Client: The target is a bacterial integron gene cassette protein, with this sequence: MDLRADCCVFGALSENGAVMTADTNYRAGIKLQFKSEWASFAATFARFEYALKMAGYLKYDKLGVSAEAGWAGFARDLGDGFLAECRADPALAVLFVAPPRLLKVEKDQAVAWKKARAVNGLADVFAVVADVQRNLFHGETRVHGERDGALINAAQELLDQTFASALKRADMPKLVRFCAAFRFTA

My starting design is a 65-residue minibinder: SEAERIFEEFKKTYQDNSEELLRIAEENGIDLSEFIKAFYDAFDAGKAAGKSPQEILAAFIALYQ

Computed backbone of the complex, before any changes:
């Protein structure tokens, strides 16, 4: 039994005999719930959204609203040939066969994990990638979940292959602009 | 195309059995991406040999029991 300096191992003083716990030093625990390699995917996804907007791929075309990336138009321009390549690549298969479940509102202000979205076209594949990113950014990704890790890895690979595919499309002015905006010059 | 039909059958077969397949991969410590790739390869080979999706699934699961 000790109300002594051992309580300070977690960085707070024992002012009234309180034991320092995960409840008072929670930032270390939060860091353990977010693997550092997930940061690469999050940054890649963010760069894609920036480049899409700068290329004119916009979800909404209303003046004055916040710009949002238009993934559906991007999917149309990349085309079904790229979708066929994605289907043929086992590294991407998890996005098609085991897409992430979605946390949805239910009755009485409760939430429940709902079925994953159906994946039939390239726009749906990008929506799955966005679902992976959303779950990650909203704290819904489980650090010890093999499925969650596999989904993040496949989503990163898809984005890498998407950029490579876009680079081949000098015939598509919006894709040329996308690639130019995607590159870091600094 | 034939490749698209085979992929759609593979996708449906995996999704219909996904909880069991995911559990097998996790219980055996198998990288999920490698597990799915192995099943895709087994499915492709089994279809070429005239096997049903049910036969392919049963044989594949048996490899990891």
């Amino acid at each position: 039994m000790d109300l002594r300096a051992d309580c300070c191992v977690f960085g707070a003083l024992s002012e009234n005999g309180a034991v320092m716990t995960a409840d008072t030093n929670y930032r270390a625990g939060i860091k353990l719930q977010f693997k550092s390699e997930w940061a690469s995917f999050a940054a890649t996804f963010a760069r894609f959204e920036y480049a899409l907007k700068m290329a004119g791929y916009l979800k909404y075309d209303k003046l004055g609203v916040s710009a949002e990336a238009g993934w559906a138009g991007f999917a149309r321009d990349l085309g079904d040939g790229f979708l066929a390549e994605c289907r043929a690549d086992p590294a991407l298969a998890v996005l098609f066969v085991a897409p992430p479940r979605l946390l949805k509102v239910e009755k009485d202000q409760a939430v429940a994990w709902k079925k994953a979205r159906a994946v039939n076209g390239l726009a749906d594949v990008f929506a799955v990638v966005a679902d992976v990113q959303r779950n990650l950014f909203h704290g819904e990704t489980r650090v010890h979940g093999e499925r969650d890790g596999a989904l993040i890895n496949a989503a990163q690979e898809l984005l890498d292959q998407t950029f490579a595919s876009a680079l081949k499309r000098a015939d598509m002015p919006k894709l040329v602009r996308f690639c130019a905006a995607f590159r870091f010059t600094a | 195309s034939e490749a698209e039909r085979i992929f759609e059958e593979f996708k449906k077969t995996y999704q219909d059995n996904s909880e069991e397949l995911l559990r097998i991969a996790e219980e055996n410590g198998i990288d999920l991406s490698e597990f799915i790739k192995a099943f895709y390869d087994a499915f492709d080979a089994g279809k070429a040999a005239g096997k049903s999706p049910q036969e392919i699934l049963a044989a594949f699961i048996a490899l990891y029991q």

How does it sit on the target?

Consultant: The calculation finds no reliable placement for it. All the structures and binding outcomes we discuss are computed, not measured.

Client: The first mutant changes the binder's Leu22 to Glu, in helix 1. With no settled pose, the leucine has no contacts to go by. What happens?

Consultant: Computed binding goes up sharply, and this becomes the running best. Glu22 forms a salt bridge with the target's Arg147. A charge pair that leucine cannot offer probably helps fix the binder in one orientation.

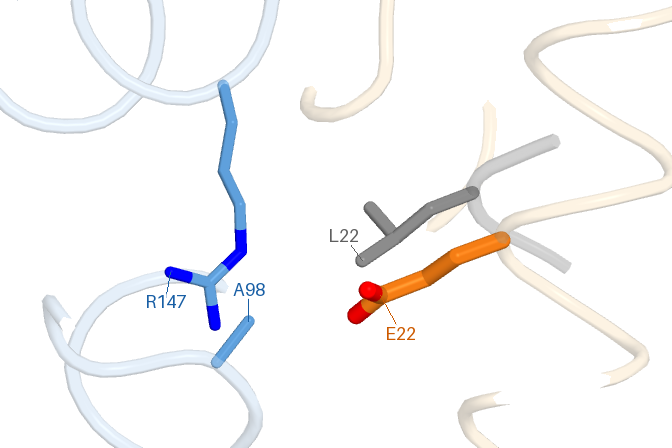
Leu22 to Glu, with the old side chain in gray, the new one in orange, and target residues Ala98 and Arg147 in blue. Dashes in these pictures mark polar contacts in a single prediction; some don't hold up in repeat predictions, and the text doesn't count them.

Client: On top of that come Ser33 to Ala and Asp41 to Leu, in helix 2. The serine rests against the target's Ala150, and the aspartate grazes its Pro90.

Consultant: The pair ranks better, and both swaps are carried forward. Ala33 touches the target's Val94 as well as Ala150, while Leu41 settles against Pro90. Nonpolar side chains plausibly suit these nonpolar partners, though neither swap can be credited alone.

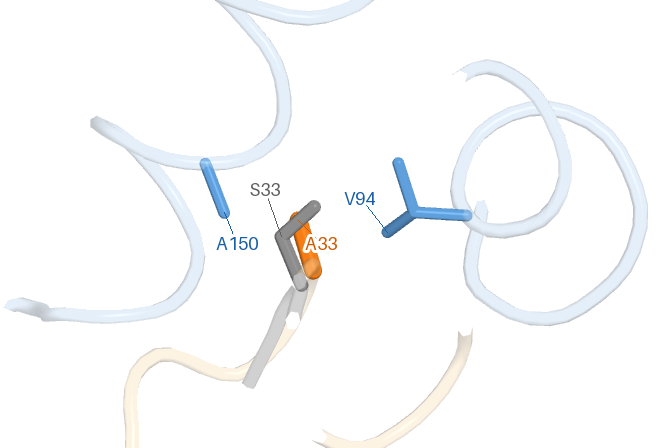
Ser33 to Ala, beside the target's Val94 and Ala150.

Client: What about Glu4 to Trp with Lys37 to Thr? Glu4 lies along the target's Arg87 and forms a salt bridge with it, and Lys37 leans on the target's Pro90.

Consultant: That mutant is disfavored by the calculation, so the running best stands. Trp4 still lies against Arg87, but without the salt bridge. Thr37 keeps the Pro90 contact and adds a hydrogen bond to its backbone. The lost charge pair may outweigh that gain.

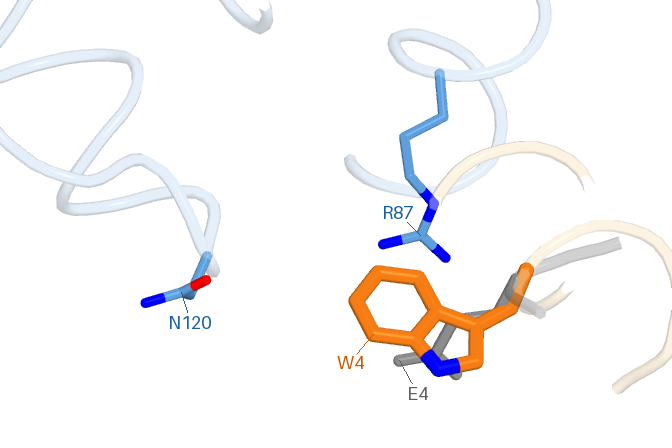
Glu4 to Trp, with target residues Arg87 and Asn120.

Client: The binder's Phe10 sits on the target's Ala93 and Val97. How does Phe10 to Trp fare?

Consultant: It ranks far worse. Trp10 touches the same residues, while elsewhere the binder's Lys11 gains contact with the target's Phe96 and its Ala33 loses the target's Val94. The larger ring may shift how the helices sit, but these small changes don't fully explain the drop.

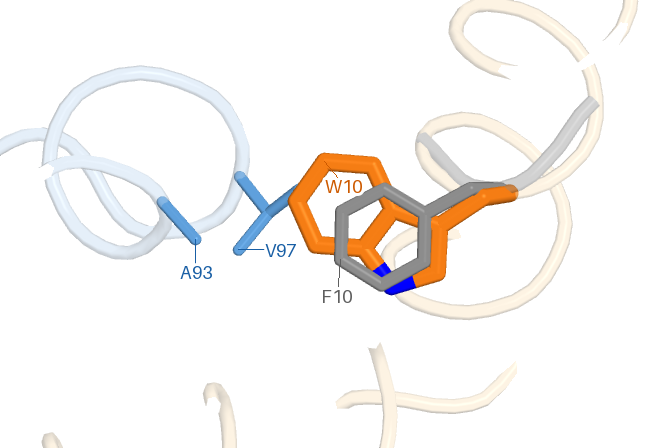
Phe10 to Trp, next to the target's Ala93 and Val97.

Client: Take Phe7 to Trp with Tyr14 to Ile. Phe7 nestles against the target's Arg87 and Phe96, and Tyr14 covers its Val97.

Consultant: Together they are predicted to be severely damaging, and the binder no longer has a dependable placement. Tryptophan may crowd one site, or isoleucine may cover too little of the other, but there are no trustworthy contacts to check.

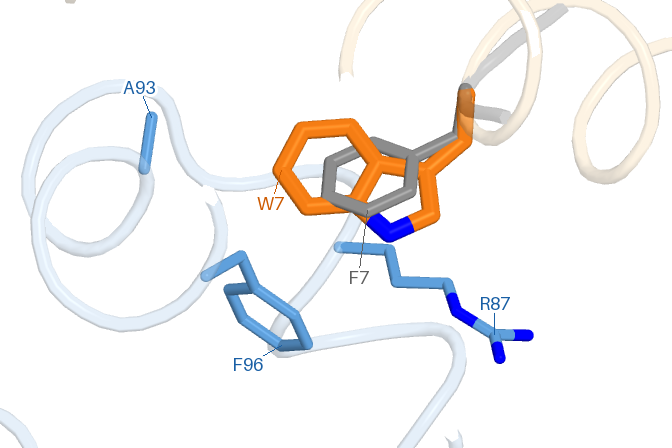
Phe7 to Trp, laid onto the earlier design's pose, with target residues Arg87, Ala93 and Phe96.

Client: And Phe7 to Leu with Tyr14 to Arg, starting from those same contacts?

Consultant: Computed binding falls steeply, again with no settled pose. Both aromatic rings are gone, and a charge takes the place of the one over the target's nonpolar Val97. Either swap could be responsible.

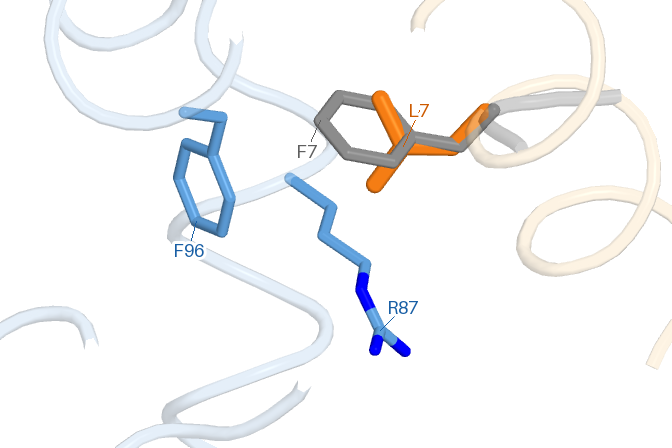
Phe7 to Leu, superimposed on the earlier design's pose, with the target's Arg87 and Phe96.

Client: How about Phe10 to Ile alone, replacing the ring over the target's Ala93 and Val97?

Consultant: The swap is predicted to be strongly deleterious, and the binder's position becomes uncertain. Being hydrophobic is apparently not enough here. Isoleucine branches close to the backbone and may fit this spot poorly.

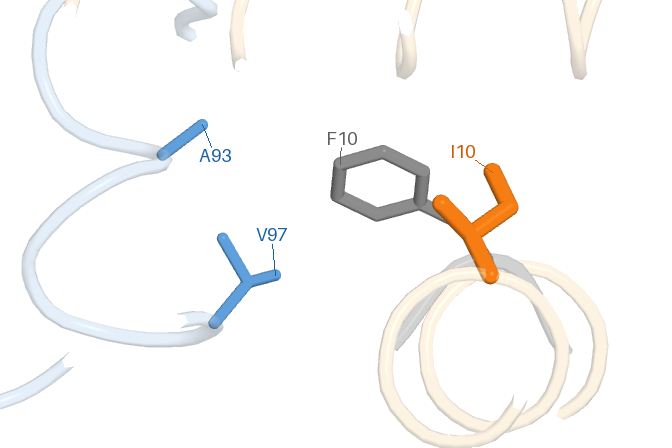
Phe10 to Ile, shown with target residues Ala93 and Val97.

Client: Another mutant pairs Phe10 to Leu, at that same site, with Asp31 to Gly. Asp31, in a binder loop, just brushes the target's Glu146 and Ala150.

Consultant: This is predicted to be about neutral, so the running best is unchanged. Leu10 only skims the target's Val97, and Gly31 its Glu146. The binder's Ala33 loses the target's Val94, but its Leu32 gains that contact and a backbone hydrogen bond to Glu146, and its Glu8 forms a salt bridge with the target's Arg87. Those gains may offset thinner packing at position 10, so leucine alone need not equal phenylalanine.

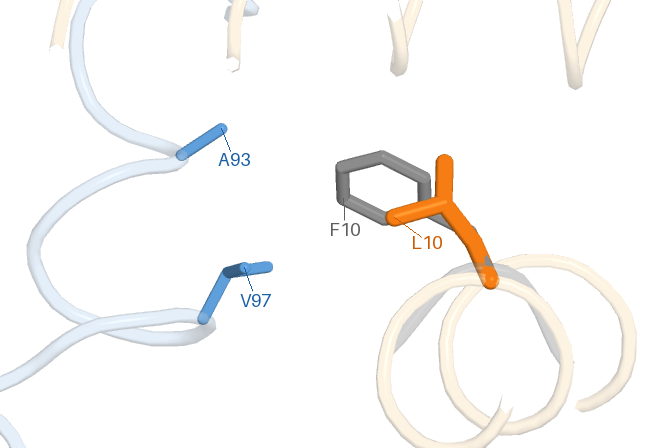
Phe10 to Leu, near the target's Ala93 and Val97.

Client: What of Tyr14 to Ile with Ala33 to Ile? Tyr14 lies on the target's Val97, and Ala33 meets its Val94 and Ala150.

Consultant: The calculation strongly disfavors it and cannot place the binder with confidence. Isoleucine may be too bulky for the space alanine occupies. However, Ile14 also appears in an earlier mutant that loses its pose, so position 33 cannot be singled out.

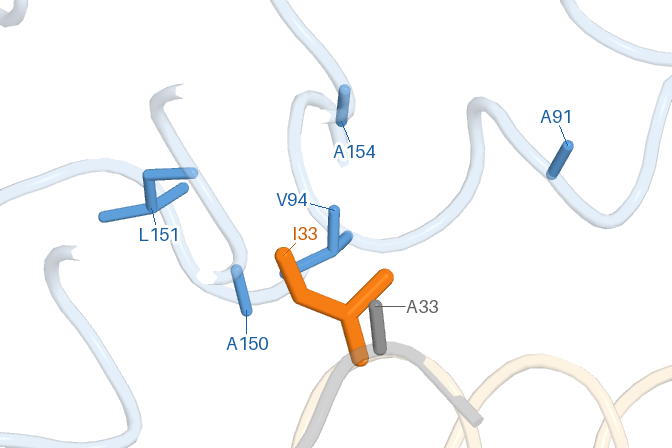
Ala33 to Ile, laid onto the earlier design's pose, among target residues Ala91, Val94, Ala150, Leu151 and Ala154.

Client: Consider Lys11 to Arg with Tyr40 to Trp. Lys11 touches the target's Val97 and hydrogen-bonds to the backbone of its Val119. Tyr40 rests against the target's Arg87, Ala88 and Pro90, hydrogen-bonding to the backbone of the first two.

Consultant: That combination ranks far worse. Arg11 preserves what lysine does, but Trp40 keeps only the Pro90 contact, and the binder's Phe10 loses the target's Ala93. The likeliest cause is the loss of the tyrosine hydroxyl and its hydrogen bonds.

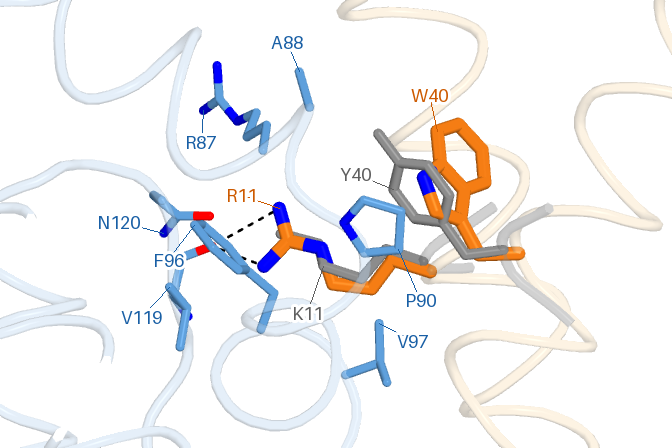
Tyr40 to Trp and Lys11 to Arg, with target residues including Arg87, Ala88, Pro90, Val97 and Val119.

Client: Suppose the same two residues change differently, Lys11 to Phe alongside Tyr40 to Trp.

Consultant: Computed binding again goes down a long way. Phe11 meets the target's Phe96 and Val97 but loses the bond to Val119. Trp40 touches the target's Ala88 and Pro90 and bonds to the backbone of Arg87, though not Ala88. The binder's Glu4 also parts from Arg87, and its Gln15 from Val97. The added nonpolar contact seems not to repay the lost polar ones.

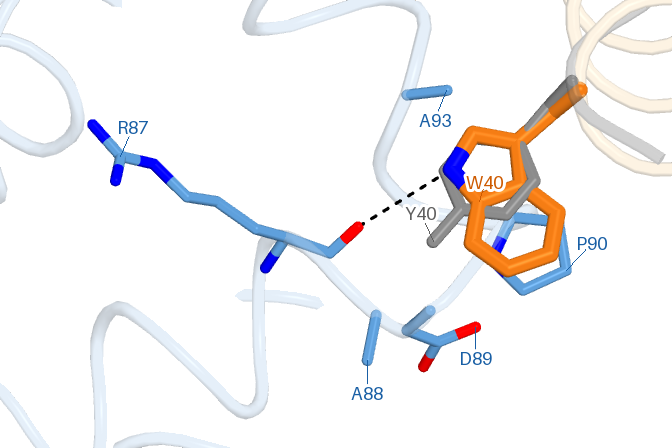
Tyr40 to Trp, beside the target's Arg87, Ala88, Asp89, Pro90 and Ala93.

Client: In the binder's helix 2, Ile36 presses against the target's Ala93, Val94 and Val97. What does Ile36 to Val do?

Consultant: It is predicted to be beneficial and joins the running best. Valine keeps all those partners with one carbon fewer, while the binder's Tyr14 now reaches the target's Ala98 and its Leu32 reaches Val94. The smaller side chain probably lets its neighbors settle closer to the target helix.

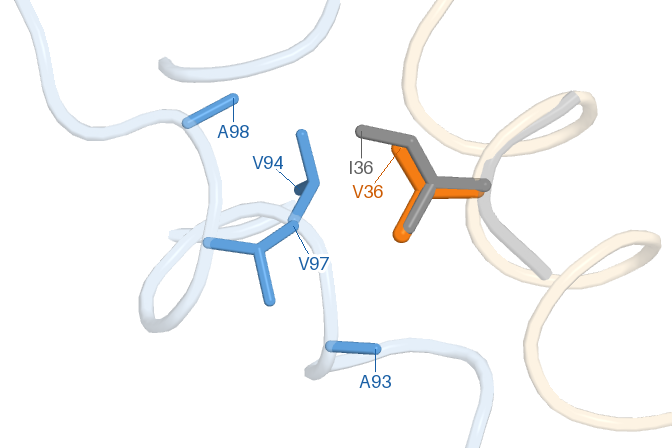
Ile36 to Val, with target residues Ala93, Val94, Val97 and Ala98.

Client: From there, what about Glu4 to Ala with Tyr40 to Leu? Glu4 has its salt bridge to the target's Arg87. Tyr40 now lies against the target's Ala88, Pro90 and Ala93, still bonding to the backbone of Arg87 and Ala88.

Consultant: The mutant ranks worse. Ala4 hardly reaches Arg87, Leu40 retains only Pro90, and the binder's Tyr14 slips off the target's Ala98. Neither new side chain can form a salt bridge or hydrogen bond, which probably accounts for the decline.

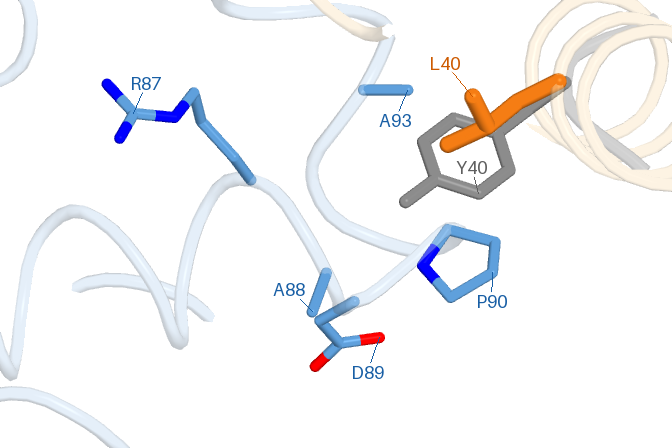
Tyr40 to Leu, near the target's Arg87, Ala88, Asp89, Pro90 and Ala93.

Client: And Phe7 to Asn with Tyr14 to Arg? Phe7 still contacts the target's Arg87 and Phe96, and Tyr14 spans its Val97 and Ala98.

Consultant: These swaps are predicted to be highly damaging, leaving no convincing bound arrangement. Polar side chains presumably cannot replace the broad packing surfaces of the two rings.

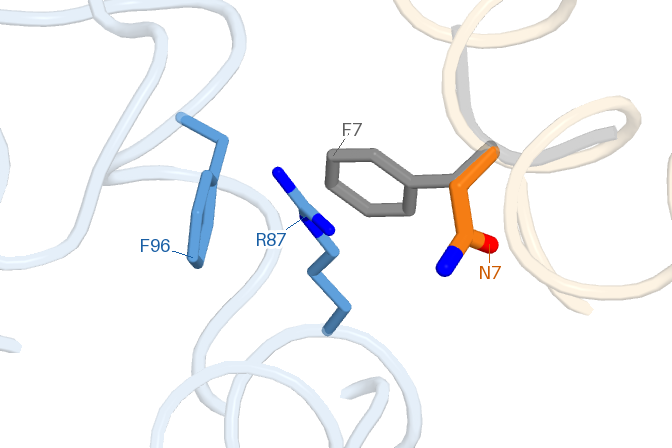
Phe7 to Asn, overlaid on the earlier design's pose, with target residues Arg87 and Phe96.

Client: What happens with Lys11 to Asn and Tyr14 to Trp? Both old residues touch the target's Val97, with the lysine also bonding to its Val119 backbone and the tyrosine reaching its Ala98.

Consultant: The pair is heavily disfavored by the calculation. Asn11 makes only glancing contact with the target's Phe96 and Val97, and Trp14 keeps Val97 but not Ala98. The binder also loses Glu4's salt bridge and Gln15's packing against Val97. Asparagine is probably too short to reach Val119, and tryptophan may displace helix 1.

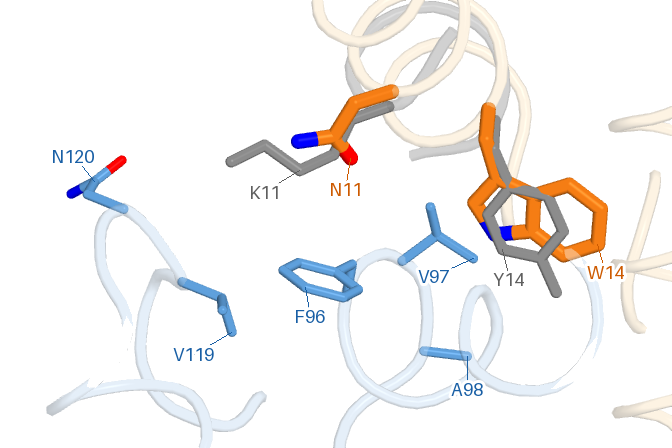
Lys11 to Asn and Tyr14 to Trp, with the target's Phe96, Val97, Ala98, Val119 and Asn120.

Client: How about Asp31 to Asn with Leu32 to Ile? Asp31 lightly touches the target's Ala150, and Leu32 sits against its Val94 and Arg147.

Consultant: They are predicted to be tolerated, ranking about the same, and are not carried forward. Ile32 keeps both partners, and Asn31 merely brushes the target's Glu146 and Ala150. These conservative swaps appear to leave the interface much as it is.

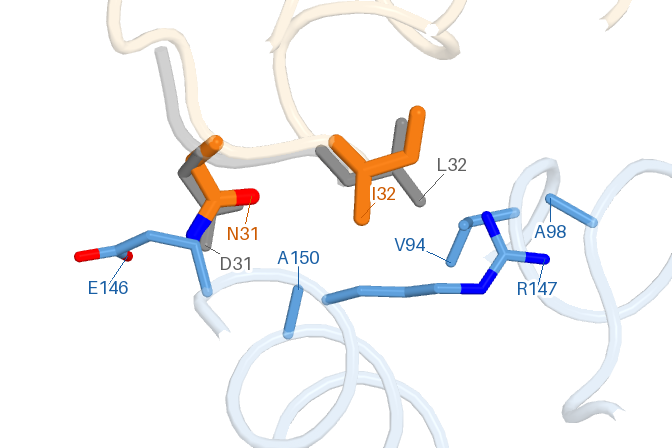
Leu32 to Ile and Asp31 to Asn, with target residues Val94, Ala98, Glu146, Arg147 and Ala150.

Client: Which design is best overall?

Consultant: The one combining Leu22 to Glu, Ser33 to Ala, Ile36 to Val and Asp41 to Leu. It ranks far better than the start and has a confidently predicted interface. Its sequence is: SEAERIFEEFKKTYQDNSEELERIAEENGIDLAEFVKAFYLAFDAGKAAGKSPQEILAAFIALYQ

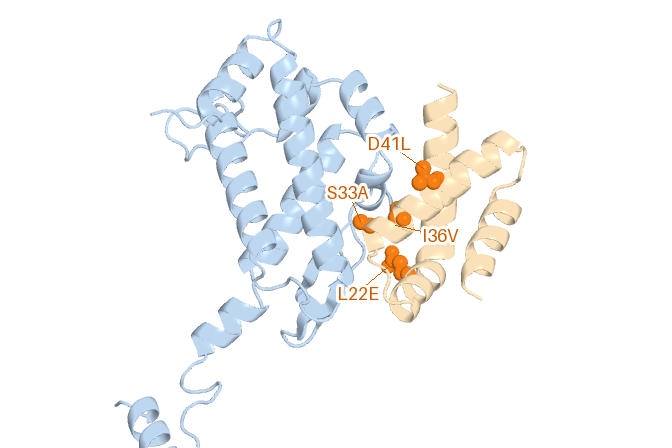
The whole final complex, with the target in pale blue, the binder in pale orange, and side chains that differ from the start as orange spheres.

Client: So what does this target want from a binder?

Consultant: The predictions favor closely fitted nonpolar side chains over the target's Pro90, Ala93, Val94, Phe96 and Val97. Binder helix 1 supplies the rings of Phe7, Phe10 and Tyr14, although positions 7 and 14 are only ever changed in pairs of swaps. Helix 2 does best with small residues, Ala33 and Val36, against the target helix, and with Leu41 beside Lys37 on Pro90.

Around that patch, they favor polar groups with the reach to meet specific partners. The binder's Glu22 pairs with the target's Arg147, the swap with the largest predicted gain, and Glu4 pairs with its Arg87. Lys11, Gln15 and Tyr40 hydrogen-bond to the target's backbone. Binder positions 31 and 32 appear to accept conservative changes.

The predictions argue against tryptophan or isoleucine at position 10, against replacing both rings at 7 and 14, and against combinations that give up Tyr40 or the Glu4 salt bridge. Extra bulk is no shortcut either, since every mutant that introduces a tryptophan ranks worse.